User: What is the target?

Expert: It is the flagellar protein FliT from Alphaproteobacteria, possibly just one domain of it.

User: Here are the two chains, the binder being a 68-residue minibinder.

Target: MTNETGIGGELQEALGYIQAARHALKQGGEVDLKPLEGKIERFCEALNEVPSEQRESMKKRVIALIDDLDHLAEDLRTQYDELSERLSKMSSHRKVLDAYGNRTPDKK

Starting binder: LLAEVRRNAREIKDPEYRRAYEKLARRVEEFMAGAPPDLRRRFSKVFAMALYILATLSGLKAPPPSAQ

A model of the two together, with the target as the first chain:
């Protein structure tokens, strides 16, 4: 059985990285997009040399890759929006305190 | 950026690829409109490459992604 090397391997590596990143995000872990950029860039470079028949065989996995990437981006944006919302509420609370002169110790 | 993306989406004939392309393009628009600058920067190259992949596999002659 031949290894899935070359473009199929690059595609699978990118897919696996996205899935691992989405899992880490749900666990509250860190998500590093730099390795993902590299993996997708390698796939893009390899794509230019792929014969038409191999392009068709990758369709299902490519669509899965894009869907997973979209979900990752949505999850990160949503978490950022939720954090920003919470910080905004904290800032509004601080603004109320600042209005009463309870900002920082130097203004008491 | 988005005019070219919308033009490409209309030229994609495979409905599965077109749907994926349009969904991703919409995500890009959302990021440009409201995501934090750091998140936009980190995803901009990834998005450009993903759109390029879909366009290329759909038979379009898209230029390679030109990230800054």
């Amino acid at each position: 059985m031949t290894n899935e090397t070359g473009i199929g391997g690059e595609l699978q590596e990118a897919l696996g990285y996205i899935q691992a990143a989405r899992h880490a995000l749900k666990q509250g872990g860190e998500v590093d997009l730099k390795p993902l950029e590299g993996k997708i860039e390698r796939f893009c470079e390899a794509l230019n040399e792929v014969p038409s028949e191999q392009r068709e065989s990758m369709k299902k996995r490519v669509i899965a890759l894009i869907d997973d990437l979209d979900h990752l981006a949505e999850d990160l944006r949503t978490q950022y929006d939720e954090l920003s919302e919470r910080l905004s509420k904290m800032s509004s609370h601080r603004k109320v305190l600042d209005a009463y002169g309870n900002r920082t110790p130097d203004k008491k | 950026l988005l005019a070219e993306v919308r033009r490409n989406a209309r030229e994609i004939k495979d409905p599965e690829y077109r749907r994926a392309y349009e969904k991703l393009a919409r995500r890009v628009e959302e990021f440009m409109a409201g995501a934090p600058p750091d998140l936009r920067r980190r995803f901009s190259k990834v998005f450009a490459m993903a759109l390029y992949i879909l366009a290329t596999l759909s038979g379009l002659k898209a230029p390679p992604p030109s990230a800054q």

Where is the site?

Expert: It lies on the target's helices, between Leu33 and Tyr80. Nonpolar residues such as Ile40, Ile66, Leu69 and Leu76 run alongside charged ones such as Glu41, Lys59 and Asp70. The binder meets them mainly with its second and third helices. All structures and outcomes here are model predictions, untested by experiment.

User: Each variant is compared with the working design, the best so far. Could alanine in place of the binder's Phe47 cost some grip?

Expert: No, the predicted grip stays about as before. Phe47, in helix 3, rests against the target's Ala73, while alanine makes no lasting contact. The ring seems dispensable here, but with no gain, the starting binder remains the working design.

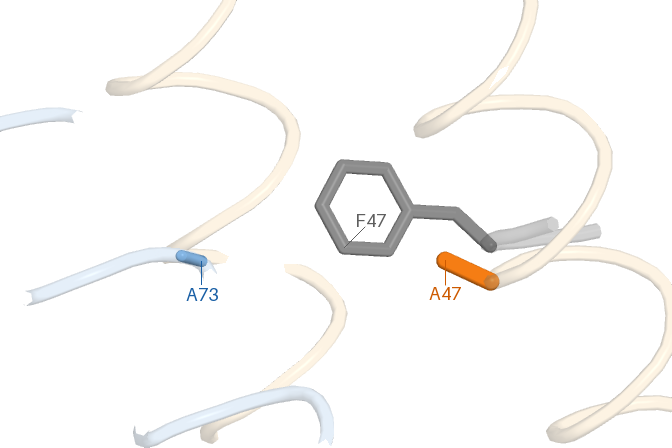
Alanine in place of Phe47 near the target's Ala73, with the old side chain gray, the new one orange and target residues blue. Only one of the repeated predictions is pictured each time, with dashes for its possible hydrogen bonds; the text goes by what most predictions agree on, which may be fewer bonds.

User: Should the variant with alanine in place of Val46 bind worse?

Expert: Yes, it is predicted to bind worse. Valine, in helix 3, packs against the target's Glu37 and Leu69. Alanine only grazes these, Leu36 and Ile40, probably leaving the space underfilled. Valine stays.

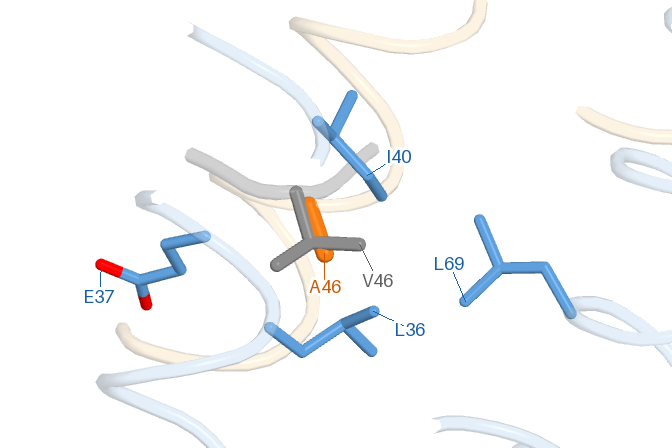
Alanine in place of Val46, with the target's Leu36, Glu37, Ile40 and Leu69.

User: If arginine takes the place of Lys45, which way does binding move?

Expert: Probably nowhere; the prediction stays flat. Both positive side chains reach from helix 3 to form a salt bridge with the target's Glu41. Arginine also leans on Glu37, without evident benefit, so lysine stays.

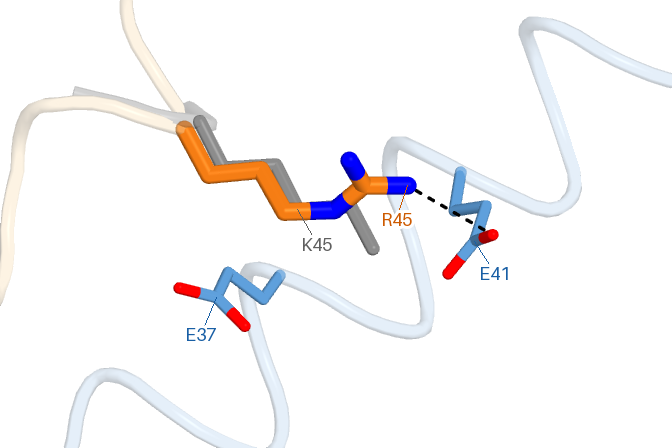
Arginine in place of Lys45, with the target's Glu37 and Glu41.

User: With aspartate in place of Tyr17 and tryptophan in place of Phe43, does the binder hold more firmly?

Expert: No, about as firmly, by prediction. In helix 2, aspartate gives up tyrosine's contact with the target's Ile63 and forms a salt bridge with Lys59, but sits near the like-charged Glu56. In helix 3, tryptophan keeps phenylalanine's contacts with the target's Leu33, Leu72, Ala73 and Leu76 and adds Leu69. Gains and losses may cancel, and neither mutation is kept.

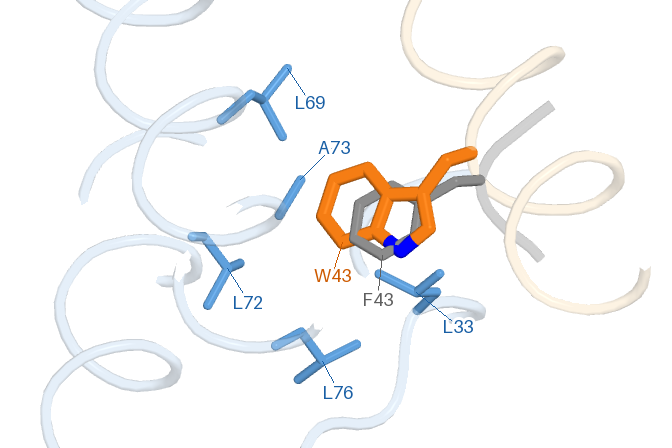
Tryptophan in place of Phe43, with the target's Leu33, Leu69, Leu72, Ala73 and Leu76.

User: What do you expect glutamine in place of Arg42 to do to binding?

Expert: Strengthen it, according to the predictions. Arginine, in helix 3, hardly reaches the target's Leu33 and Glu37. Glutamine settles against Leu33 and hydrogen-bonds to Tyr80, while the binder's Gly34, Ala35 and Leu39 pick up the target's Arg77. A shorter, neutral side chain may let this end sit closer. This becomes the working design.

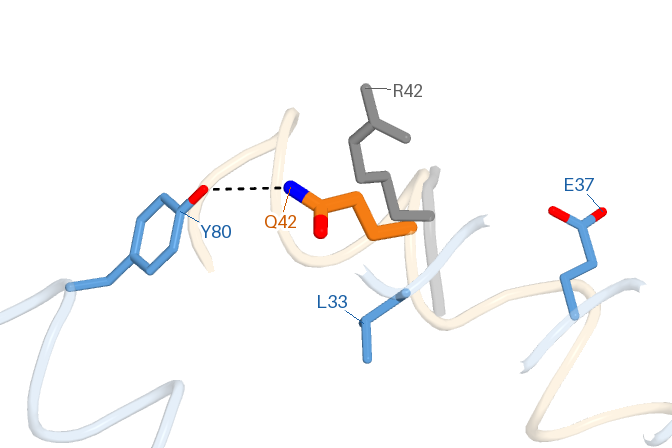
Glutamine in place of Arg42, with the target's Leu33, Glu37 and Tyr80.

User: Is binding lower or higher with phenylalanine in place of Leu39?

Expert: Lower, as modelled. Leucine, in helix 3, touches the target's Leu76, Arg77 and Tyr80. Phenylalanine retains only Leu76, and the binder's Gly34 and Ala35 lose Arg77 too. The rigid ring seems to fit poorly, so leucine stays.

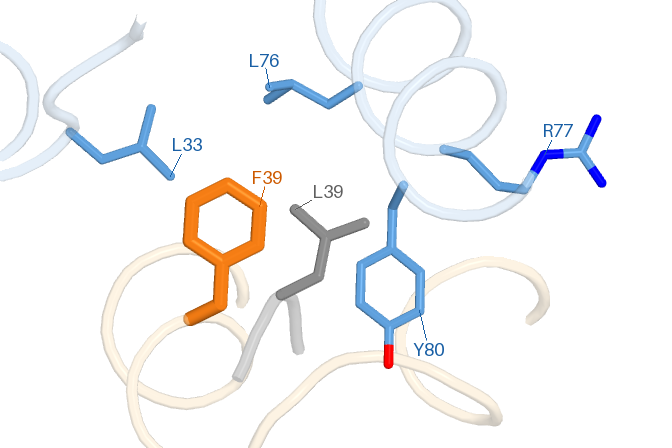
Phenylalanine in place of Leu39, with the target's Leu33, Leu76, Arg77 and Tyr80.

User: Could aspartate in place of Glu16, together with tyrosine in place of Leu24, cost some grip?

Expert: Yes, the predicted grip loosens. Both sit in helix 2. Aspartate keeps the salt bridge to the target's Lys59 but no longer reaches Ile63. Tyrosine keeps leucine's contact with the target's Ile66 and adds Asp70, while the binder's Lys23 and Arg27 lose some packing. Either mutation could be responsible, and both are dropped.

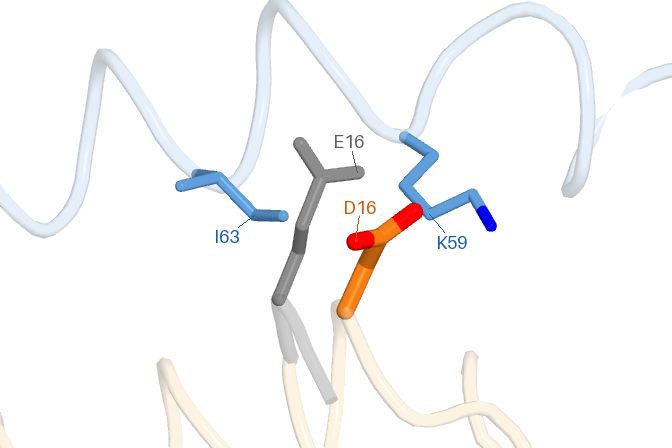
Aspartate in place of Glu16, with the target's Lys59 and Ile63.

User: Should arginine in place of Leu54 make for a worse binder?

Expert: Yes, a far worse one in the predictions. Leucine, in helix 3, lies against the target's Ile66. With arginine, no reliable bound arrangement emerges, so its contacts are unknown. Burying a charge against a nonpolar surface is a plausible cause. Leucine stays.

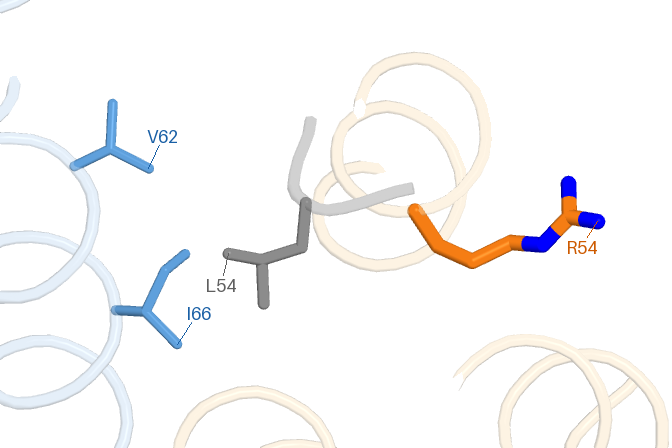
Arginine in place of Leu54, laid onto the earlier design's pose, with the target's Val62 and Ile66.

User: Suppose the working design acquires methionine in place of Ala20 and serine in place of Ala48. Which way does binding go?

Expert: Upward, most likely, going by the model. In helix 2, Ala20 only brushes the target's Ile66, whereas the longer methionine packs against Ile63. Position 48, in helix 3, has no stable target contact either way. The binder shifts, its Phe31, Gln42 and Phe43 gaining contacts while Asp14 and Lys23 lose salt bridges. The two mutations' effects cannot be separated, and both enter the working design.

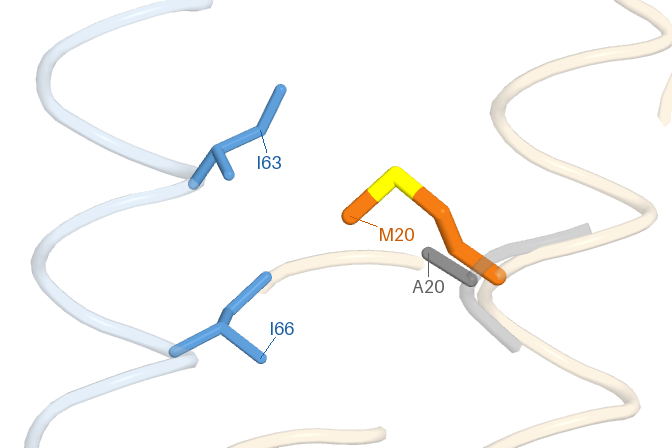
Methionine in place of Ala20, with the target's Ile63 and Ile66 and the old binder laid onto the new pose.

User: Does glutamate in place of Leu60 give a firmer hold?

Expert: No, the computed hold is far weaker. Neither side chain keeps contact with the target from this loop after helix 3. The binder's Val46 and Met49 lose some packing, but other contacts appear, so the interface offers no clear explanation. Leucine, which may support the binder's own fold, stays.

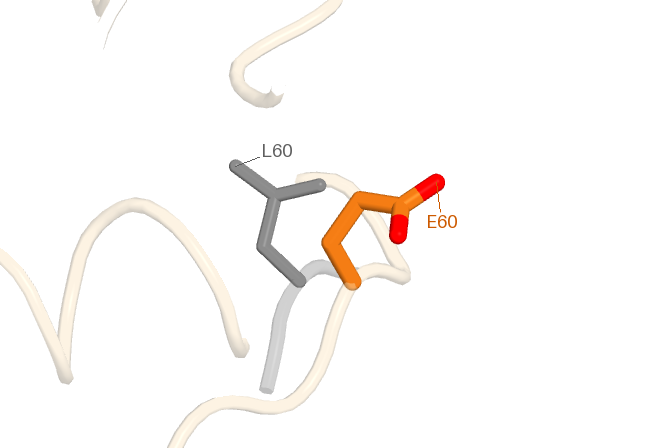
Glutamate in place of Leu60, with the old binder laid onto the new pose and no target residue close enough to draw.

User: What should valine in place of Ile53 do to binding, if anything?

Expert: Probably nothing, the predictions say. From helix 3, both touch the target's Ile40, Cys44 and Leu65, and valine trades Ile66 for Val62. Either branched, nonpolar side chain seems to suit this patch. The working design keeps isoleucine.

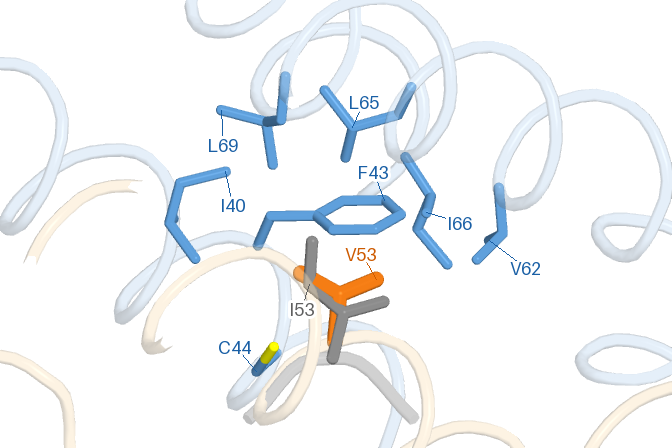
Valine in place of Ile53, with the target's Ile40, Phe43, Cys44, Val62, Leu65, Ile66 and Leu69.

User: Is binding lower or higher with phenylalanine in place of Val46?

Expert: It is predicted to be lower. Valine now touches the target's Leu33, Leu69 and Leu72. The ring loses Leu69 and reaches Ala73 and Leu76, which the binder's Phe47 and Leu39 respectively let go. It may crowd its neighbors. Since alanine also fares worse, an intermediate size seems preferred, and valine stays.

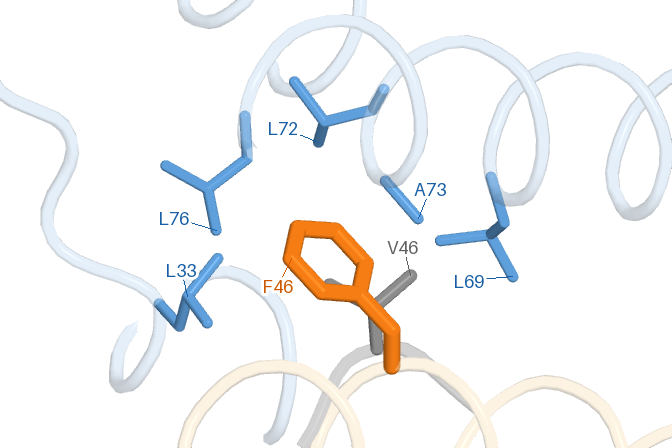
Phenylalanine in place of Val46, with the target's Leu33, Leu69, Leu72, Ala73 and Leu76.

User: Might serine in place of Glu4 loosen the grip?

Expert: No, the modelled grip is essentially unchanged. Neither residue engages the target from helix 1, so the charge seems to matter little. The mutation is not kept.

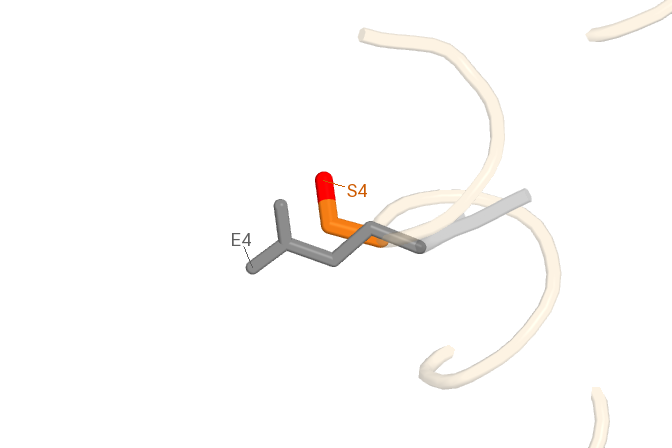
Serine in place of Glu4, with no target residue close enough to draw.

User: Should the variant with isoleucine in place of Val28 bind worse?

Expert: No, it is expected to bind better. Neither residue has a lasting target contact from helix 2. The binder's Leu39 gains the target's Arg77, while its Leu24 and Val46 lose Ile66 and Leu72 respectively, which hardly explains the result. The extra carbon may improve packing within the binder. Isoleucine joins the working design.

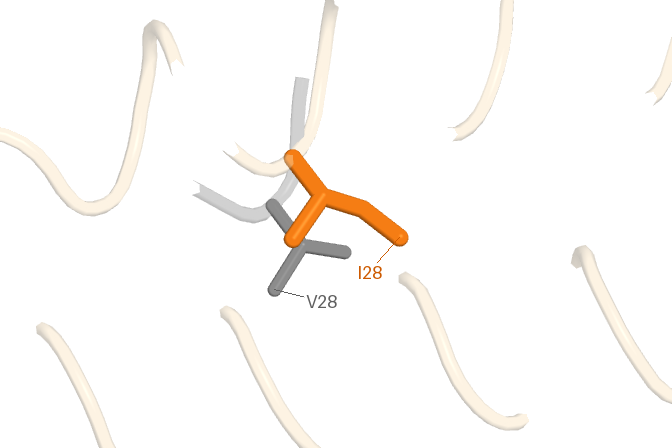
Isoleucine in place of Val28, with no target residue close enough to draw.

User: With leucine in place of Phe31, where does binding move?

Expert: Downward, in the predictions. The ring, in helix 2, covers the target's Ala73, Glu74 and Arg77. Leucine loses Glu74, and new backbone hydrogen bonds to Arg77 do not appear to compensate. A broad, flat side chain probably covers this surface better, so phenylalanine stays.

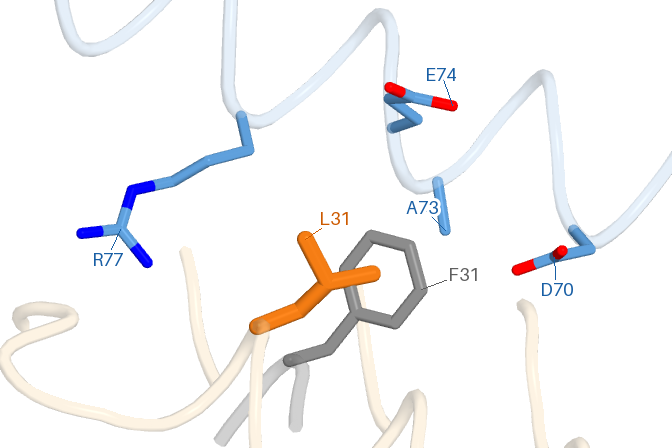
Leucine in place of Phe31, with the target's Asp70, Ala73, Glu74 and Arg77.

User: Does the binder hold more firmly with arginine in place of Tyr52?

Expert: No, less firmly, as computed. Tyrosine, in helix 3, lies against the target's Glu41 and Cys44. Arginine keeps Cys44 and forms a salt bridge with Glu41, but the binder's Pro64 and Pro65 come away from the target. An exposed charge pair may be worth less than that packing. Tyrosine stays.

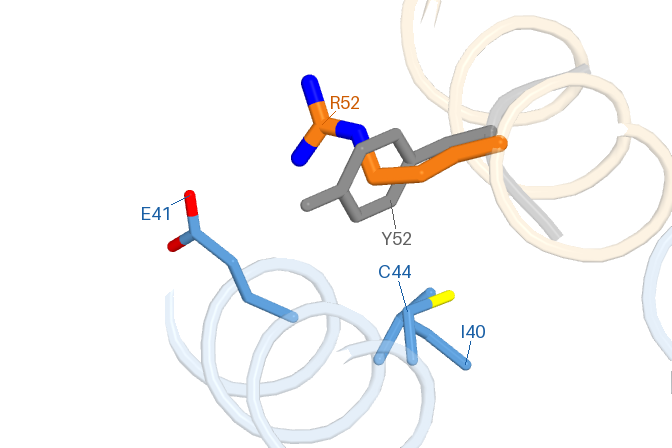
Arginine in place of Tyr52, with the target's Ile40, Glu41 and Cys44.

User: What do you expect from glutamine in place of Tyr17 plus methionine in place of Val46?

Expert: Much weaker predicted binding. Glutamine scarcely meets the target's Lys59, on which tyrosine rests. Methionine adds the target's Leu36, Glu37 and Ile40 to valine's Leu33 and Leu69, but the binder shifts and its Glu16 loses the salt bridge to Lys59. Crowding at position 46 is plausible, though neither mutation is tried alone. Both are dropped.

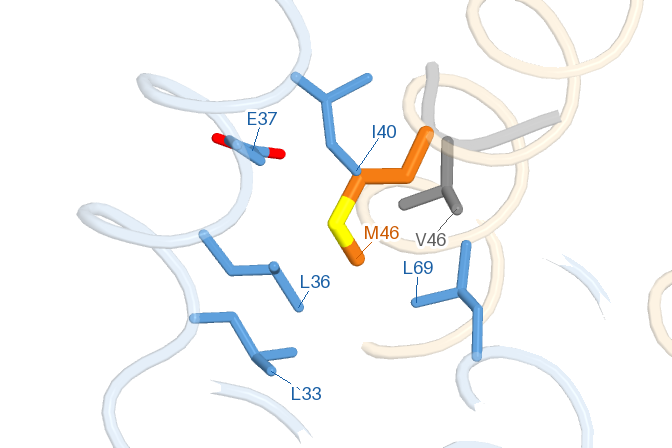
Methionine in place of Val46, with the target's Leu33, Leu36, Glu37, Ile40 and Leu69 and the old binder laid onto the new pose.

User: Is binding lower or higher with arginine in place of Glu16?

Expert: Far lower, by prediction. Glutamate pairs with the target's Lys59, whereas arginine merely skims Ile63. Some earlier variants lose that salt bridge without a net cost, so repulsion between two positive charges may be the larger problem. Glutamate stays.

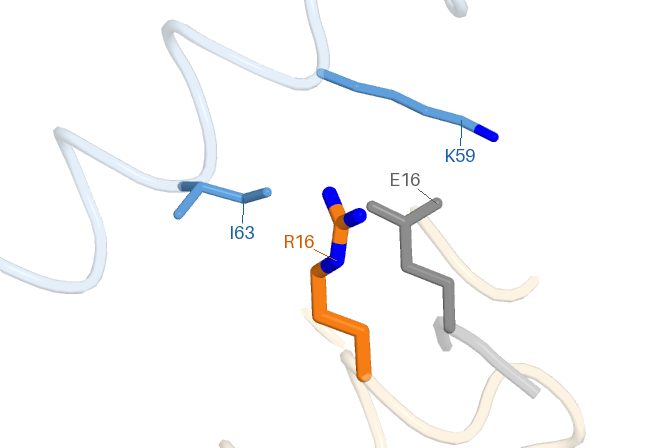
Arginine in place of Glu16, with the target's Lys59 and Ile63.

User: Could valine in place of Arg27, with aspartate in place of Leu39, cost some grip?

Expert: Yes, the predicted grip loosens greatly. Valine, in helix 2, cannot make arginine's salt bridges to the target's Asp70 and Glu74. Aspartate hydrogen-bonds to the target's Tyr80 but loses leucine's contacts with Leu76 and Arg77, and the binder shifts. Lost charge pairing and lost nonpolar packing could each contribute. Neither mutation is kept.

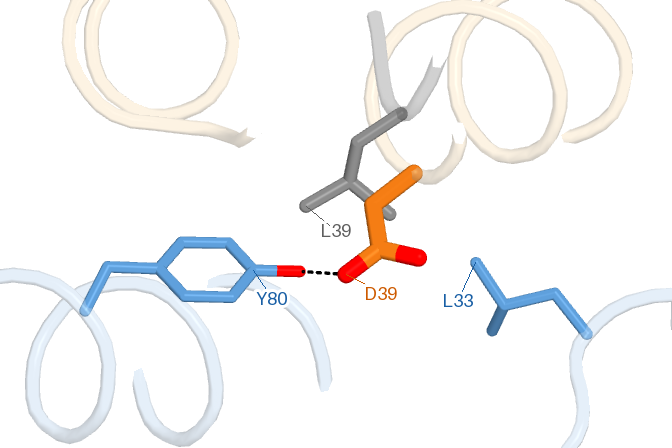
Aspartate in place of Leu39, with the target's Leu33 and Tyr80 and the old binder laid onto the new pose.

User: Which design is best overall?

Expert: The one carrying Met20, Ile28, Gln42 and Ser48. It is predicted to bind far better than the starting binder, with a confidently modelled interface.

Its sequence is: LLAEVRRNAREIKDPEYRRMYEKLARRIEEFMAGAPPDLRRQFSKVFSMALYILATLSGLKAPPPSAQ

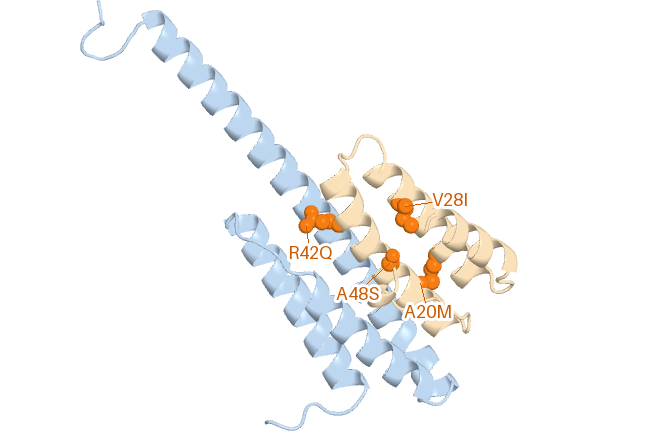
The final complex, with the target pale blue, the binder pale orange and the side chains that differ from the start as orange spheres.

User: What does this target want from a binder?

Expert: The predictions favor well-fitted nonpolar side chains along helix 3. That means leucine at binder position 39 against the target's Leu76, valine at 46 against Leu33 and Leu69, isoleucine or valine at 53 against Ile40 and Leu65, and leucine at 54. Rings are favored at binder positions 31 and 52, and glutamine over arginine at 42.

Along the edge, the favored design sets the binder's Glu16 opposite the target's Lys59, and its Arg27 opposite Asp70 and Glu74. Its Met20 covers the target's Ile63, though the evidence for Met20 and Arg27 comes only from paired mutations. Away from direct contact, the predictions prefer isoleucine at binder position 28 and leucine at 60.

They disfavor a positive charge at binder position 16, arginine at 52 or 54, glutamate at 60, phenylalanine at 39, and either shrinking or enlarging Val46.